# A minibinder against an ABM domain-containing protein

A histidine stands out from a helix of the target, an ABM domain-containing protein from Actinomycetes, with a pair of arginines about a turn away. The site joins this helical surface to the target's N-terminal strand, which pairs with the first strand of a 65-residue minibinder.

Target sequence: MSAVVLPEPDADESGPYTHLGFAKAKPGHEEAVEELILGLVGPLRAESGCVEFHVHRDRADRSSFVIYEMFRSKAELEEHLGMQYVHDFRRDIQPHVEGPLRQQFLRMCSTHPAVGE

Starting binder: MKMSEEEARELPREYVDDAEEIARLFFNNVLGIDVSEDSEAFVVISDKDVIITADTKDGFKKWKI

Structure prediction before any mutation:
């Protein structure tokens, strides 16, 4: 069992809600981790709340992955995190990673070029 | 279950820094599940909502409190 607390946007904040995920693959599990994370691309980008979703591997450490997620609002990230395919991903990746995924929630201080189009 | 879904919604939100305790109270008191036995559960806590997902004997379940 694990839990995450979503920080509230600032009172004067507008714009998208950004989340960074950091995964560290166990030795020899790098390919399994990448495959699982890439499996999110299709369904996640199909969600109406998704603004950006990109998967990165650290150039110097092939076991380290950075997942960049941006949603139209915190509420839409909440909705995303409750979906079955997301639950299944969080369950299925755990045997392949070192510890829980580290998460960072960010306030966008600039404007997104596609939001509001 | 010992606690209704409505009663679970009344759990103090000021415990956001203790998300594991809120999750444990929900599972023990609403679902009647020892969370140590159901390791495939995830909790999302925000100002307005608590979202819980779990693999149960009846399949995937989601609650919004």
């Amino acid at each position: 069992m694990s839990a995450v607390v979503l920080p509230e946007p600032d009172a004067d904040e507008s714009g998208p809600y950004t989340h960074l995920g950091f995964a560290k693959a166990k030795p020899g599990h790098e390919e399994a981790v990448e495959e699982l994370i890439l499996g999110l691309v299709g369904p996640l980008r199909a969600e109406s709340g998704c603004v950006e979703f990109h998967v990165h591997r650290d150039r110097a450490d092939r076991s380290s992955f950075v997942i960049y997620e941006m949603f139209r609002s915190k509420a839409e990230l909440e909705e995303h995190l409750g979906m079955q395919y997301v639950h299944d991903f969080r369950r299925d990746i755990q045997p392949h990673v070192e510890g829980p995924l580290r998460q960072q929630f960010l306030r966008m201080c600039s404007t997104h070029p596609a939001v509001g189009e | 279950m010992k606690m209704s879904e409505e009663e679970a919604r009344e759990l103090p939100r000021e415990y956001v820094d203790d998300a594991e305790e809120i999750a444990r109270l929900f599972f023990n008191n609403v679902l009647g599940i020892d969370v140590s036995e159901d390791s495939e559960a995830f909790v999302v806590i925000s100002d307005k909502d608590v979202i819980i997902t779990a693999d149960t004997k009846d399949g995937f379940k989601k609650w919004k409190i």

All structures and outcomes here are computed predictions, not measurements, and real binding may differ. Each variant carries mutations in the binder and is compared with the working design, the best one up to that point.

## Around the target's H87

E40Y replaces a loop glutamate that rests against the target's R91. Predicted binding is stronger, and this variant becomes the working design. Y40 lies against target residues H87, R90 and R91 and hydrogen-bonds to S2, while the binder's F42 trades H87 and R91 for the target's N-terminal strand. The aromatic ring probably offers histidine and arginine a broader surface than glutamate does, and its hydroxyl can reach the other half of the site.

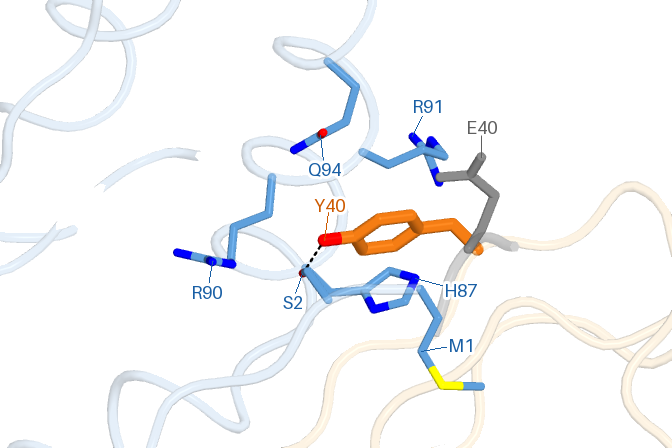
E40Y near target residues S2, H87, R90 and R91, with the old side chain in gray, the new one in orange and the target's residues in blue. Throughout, dashed lines are the polar contacts of just the one model drawn; a bond that most other predictions lack is treated as absent in the text.

On the binder's third strand, F60L changes a phenylalanine that touches the target's Q84 and H87. The variant is expected to be a weaker binder, so F60 stays. Its placement on the target is too uncertain to read contacts from. Leucine may cover this patch less well than a flat ring does.

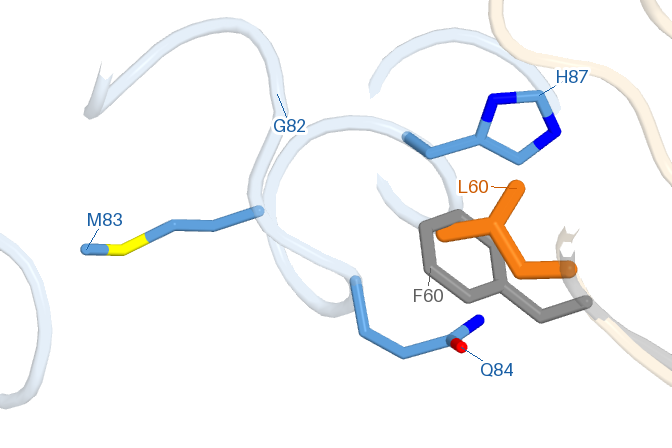
F60L beside target residues G82, M83, Q84 and H87.

F42Y + D55N alters the first and second strands. F42 sits among the target's S2, A3, V4, L81 and R90. D55 hydrogen-bonds to the target's H87 and forms a salt bridge with R91, though it also lies near the acidic D88. Predicted binding is much weaker, and the pair is dropped. No reliable bound arrangement emerges. A hydroxyl may be hard to accommodate at position 42, and asparagine cannot keep the salt bridge, but the two effects cannot be separated.

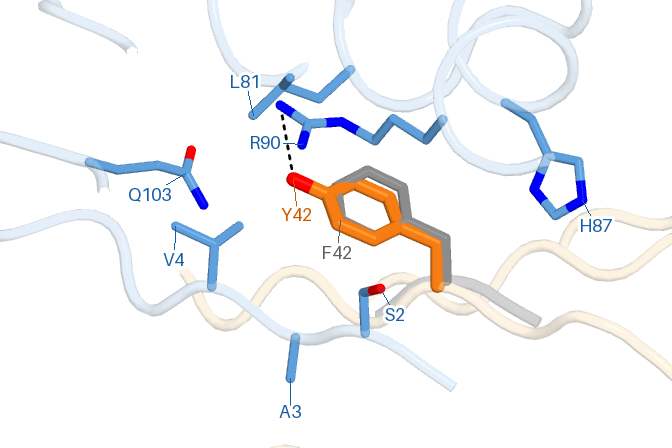
F42Y among target residues S2, A3, V4, L81, H87 and R90.

## Along the target's N-terminal strand

A41V + D47K changes both ends of the binder's first strand. A41 touches the target's M1 and pairs with the backbone of S2. D47, in the following loop, makes a backbone hydrogen bond to the target's E8, with their negative charges close together. This combination is predicted to strengthen binding greatly, and both mutations are carried forward. V41 hydrogen-bonds to S2 through its backbone, and K47 keeps the bond and packing with E8. Relief of charge repulsion is a plausible reason, as is valine's preference for strands, but neither mutation is tested alone.

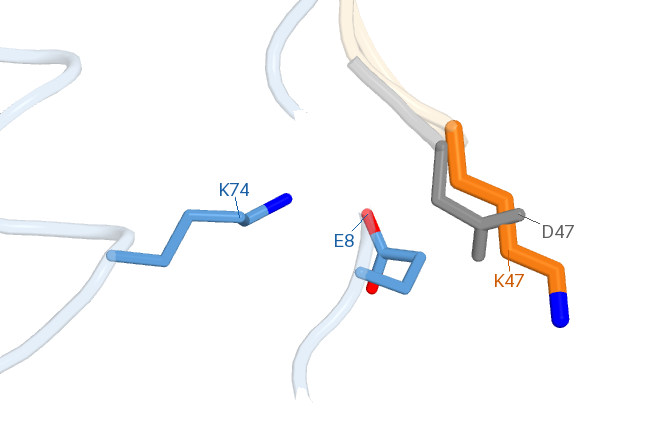
D47K with the target's E8 and K74.

In the binder's second helix, A19V enlarges an alanine that only grazes the target's A3. Predicted binding weakens, and A19 is retained. V19 merely brushes the target's M1, while the binder's V16 loses contact with the target's V5. The added bulk may shift the helix without gaining useful packing.

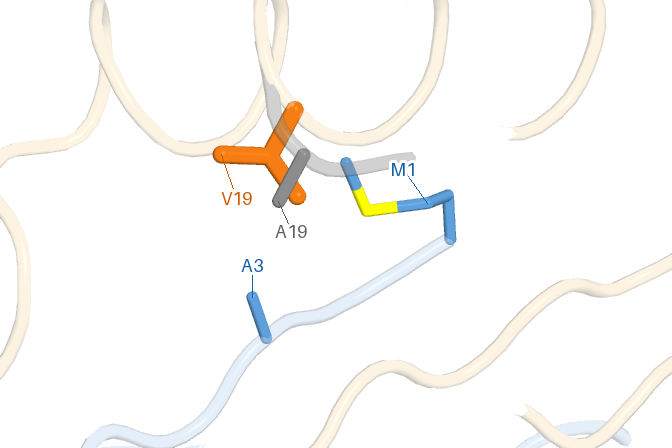
A19V near the target's M1 and A3.

V43L lengthens a first-strand residue that pairs with the backbone of the target's S2 and V4 and leans on A3. A weaker binder is expected, so valine stays. L43 keeps those contacts, but the binder's V16 parts from the target's M1 and V5. A compact, β-branched hydrophobic side chain may fit better between the strand and the binder's helix.

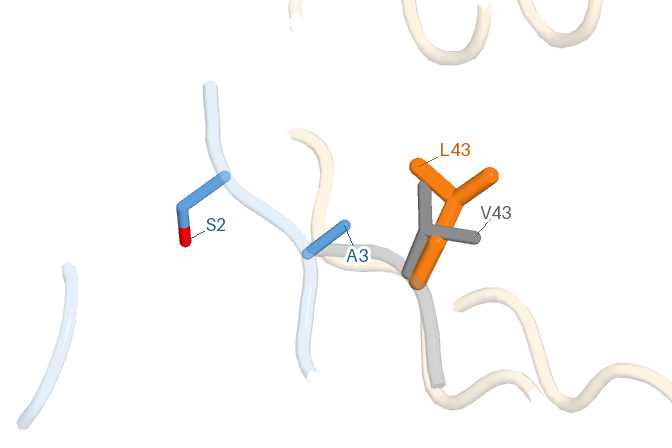
V43L opposite the target's S2 and A3.

## The target's E78 and the paired strands

I51S puts a small polar residue on the second strand, where isoleucine lies against the target's E78. Predicted binding is far weaker, and the mutation is set aside. S51 has no consistent contact with the target, and the binder's V16 moves from the target's V5 to A3. Isoleucine probably supplies nonpolar bulk that covers the stem of E78 and supports the binder's sheet.

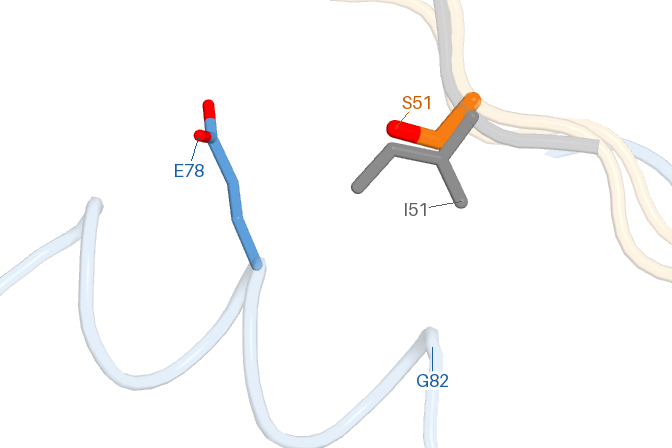
I51S beside the target's E78 and G82.

I45L moves the branch point of a side chain that touches the target's V5, at a position whose backbone pairs with V4 and L6. The change is predicted to weaken binding and is not kept. L45 has the same partners, so the contacts do not explain the result. Leucine's lower preference for strands may contribute.

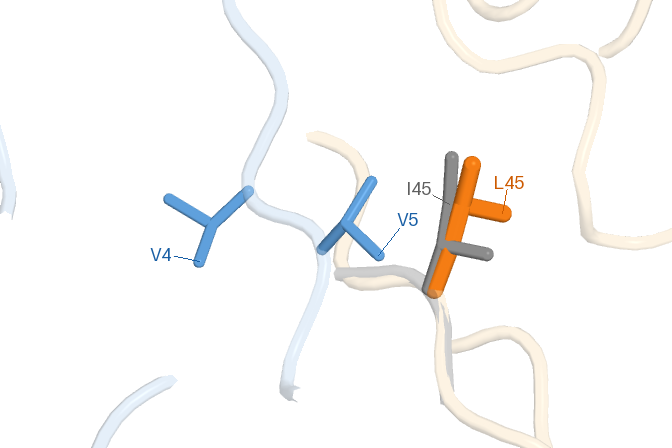
I45L opposite the target's V4 and V5.

V16A trims a second-helix valine that meets the target's M1 and V5. Predicted binding is weaker, leaving V16 in place. A16 makes only glancing contact with the target's A3 and V5, which suggests that alanine is too short to cover this face of the strand.

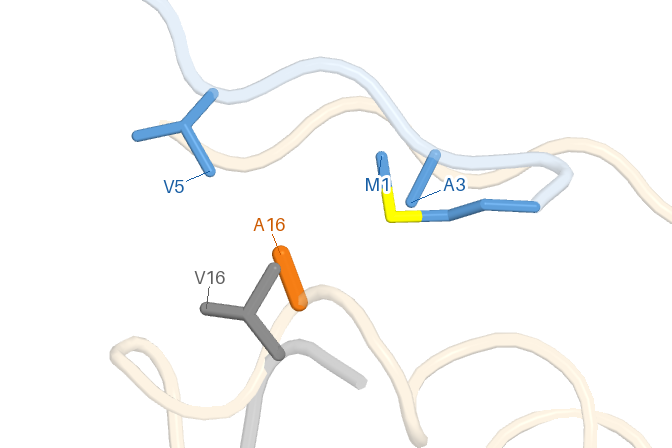
V16A with target residues M1, A3 and V5.

V43N introduces an amide where valine touches the target's A3 and pairs with S2 and V4. This variant is expected to be a much weaker binder and is discarded. N43 preserves the pairing and the A3 contact, although neighbouring contacts with the target's M1 and S2 rearrange. The likely cost is burying a polar group that also favors strands less. Together with V43L, this suggests that both shape and hydrophobicity matter here.

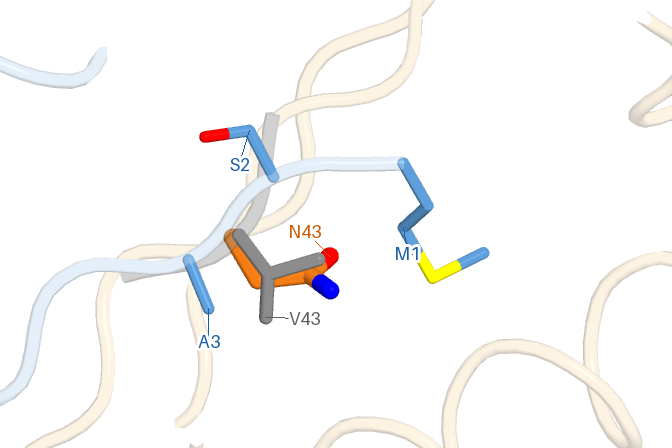
V43N near target residues M1, S2 and A3.

## The binder's second helix and third strand

D17Y + E20Y replaces two helix acids with aromatic residues. D17 skims the target's M1, and E20 hydrogen-bonds to its S2. The pair is predicted to weaken binding, so both acids remain. Y20 rests on M1 without the bond to S2, and Y17 finds no lasting partner. The new packing may not repay the lost polar contact, though either mutation could be responsible.

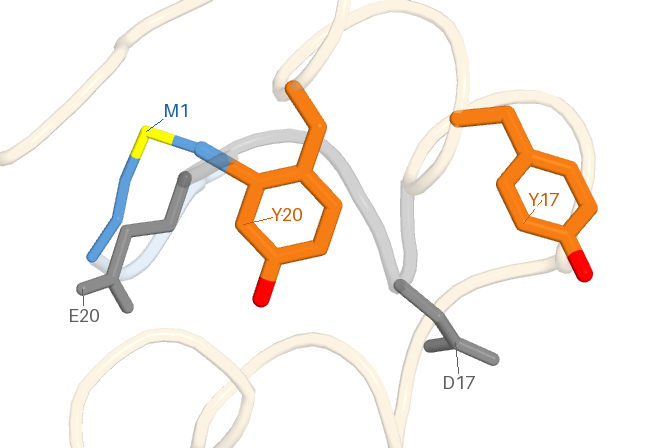
D17Y + E20Y near the target's M1, with the old binder laid onto the new pose.

E20K + F60I reverses the charge of the residue bonded to the target's S2 and removes the ring that meets its Q84 and H87. Predicted binding is much weaker, and neither mutation is adopted. K20 touches the target's M1 and S2 but makes no hydrogen bond, I60 still reaches Q84 and H87, and the binder's V16 loses its packing. The result fits a preference for glutamate at 20 and phenylalanine at 60, without showing which matters more.

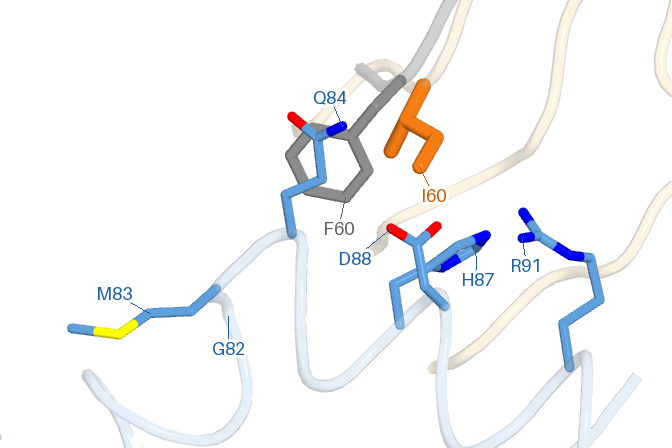
F60I with target residues including G82, Q84, H87 and R91.

W63K exchanges a third-strand tryptophan that has no regular contact with the target. Predicted binding is stronger, and K63 joins the working design. Lysine does not engage the target either. Elsewhere, the binder's K62 gains contact with the target's G82 as the binder's T53 loses it, but such shifts offer no clear explanation. An effect on the binder's own fold or surface is possible.

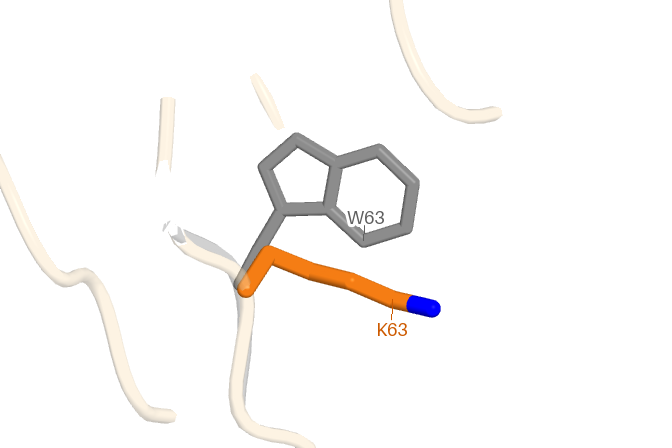
W63K, with no target residue close enough to be drawn.

V30T places a hydroxyl on a second-helix position that likewise lacks a steady partner on the target. The variant is expected to be a stronger binder and becomes the working design. T30 also stays out of the interface, while the binder's T53 regains the target's G82. Any benefit is presumably indirect, and the contacts leave its cause open.

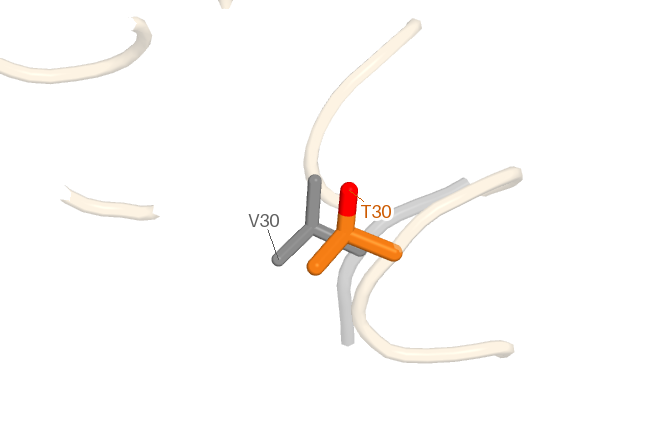
V30T, with no target residue within drawing range.

## Near the target's G82, E78 and E8

K62S shortens a third-strand lysine that lies against the target's G82. Predicted binding is about the same, and the working design keeps K62. S62 hydrogen-bonds to the backbone of G82, and the binder's F60 picks up the target's M83. A short polar contact appears able to stand in for lysine's packing.

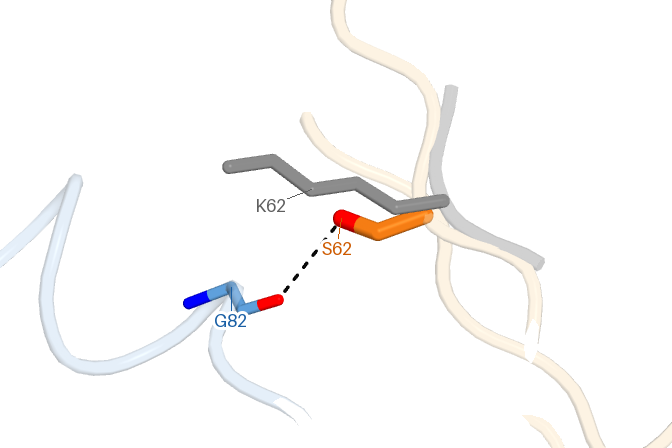
K62S beside the target's G82.

I51V removes a single carbon from the isoleucine touching the target's E78. Expected binding is essentially unchanged, so I51 stays. V51 still reaches E78, which also gains a salt bridge with the binder's K64. Set beside I51S, this suggests that the position needs a branched nonpolar side chain but allows some latitude in size.

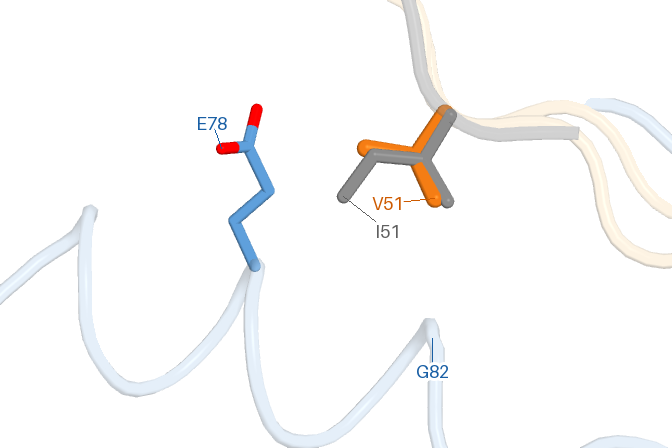
I51V beside the target's E78 and G82.

K47I makes a loop position hydrophobic where lysine touches the target's E8 and bonds to it through the backbone. The mutation is predicted to weaken binding, and K47 is retained. I47 still touches E8 but loses the hydrogen bond, and the binder's V41 loses its bond to the target's S2. Since isoleucine also avoids charge repulsion, lysine probably offers something more, perhaps its positive charge or an easier fit to the loop's shape.

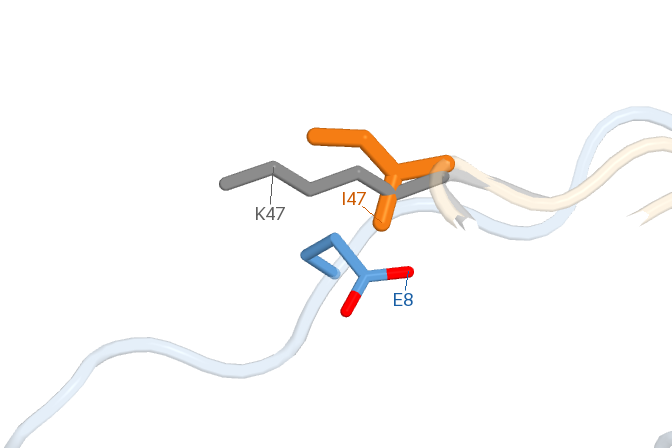
K47I next to the target's E8.

## The interface as a whole

The best design of the series carries V30T + E40Y + A41V + D47K + W63K. Its predicted binding is much stronger than that of the starting binder, and its interface is modelled with confidence.

Final binder: MKMSEEEARELPREYVDDAEEIARLFFNNTLGIDVSEDSYVFVVISKKDVIITADTKDGFKKKKI

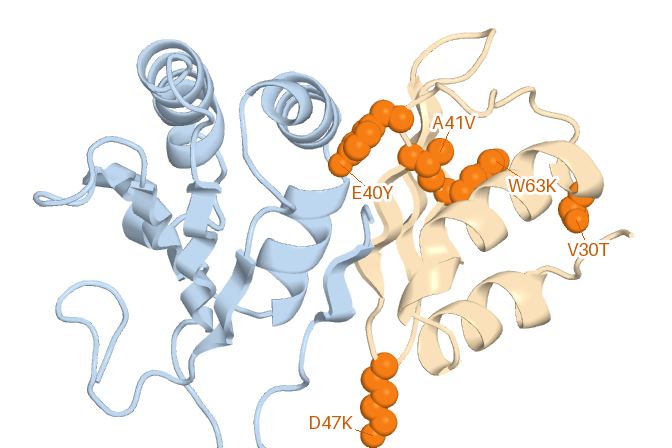
The whole final complex, with the target in pale blue, the binder in pale orange and the side chains that differ from the start as orange spheres.

Against this target, the predictions favor a binder strand that pairs with the target's backbone at S2, V4 and L6. They prefer β-branched hydrophobic residues along it, V43 and I45, backed by a helix with valine at 16 and a small alanine at 19. Valine at 41 and lysine at 47 are favored as a pair, with the lysine next to the target's acidic E8.

On the target's helical surface, the predictions favor aromatic rings at binder positions 40 and 60 flanking H87, and isoleucine or valine at 51 against E78. The binder's T53 and D55 add hydrogen bonds to H87, its F42 spans the target's strand and helices, and its E20 bonds to the target's S2. The case for keeping E20, F42 and D55 rests on combined mutations only. Away from the interface, threonine at 30 and lysine at 63 are preferred for unclear reasons, while position 62, at the rim, accepts lysine or serine.

The predictions most strongly disfavor the polar replacements at 43 and 51 and the pairs F42Y + D55N and E20K + F60I. They also argue against leucine at 43, 45 or 60, isoleucine at 47, and tyrosines at 17 and 20 together.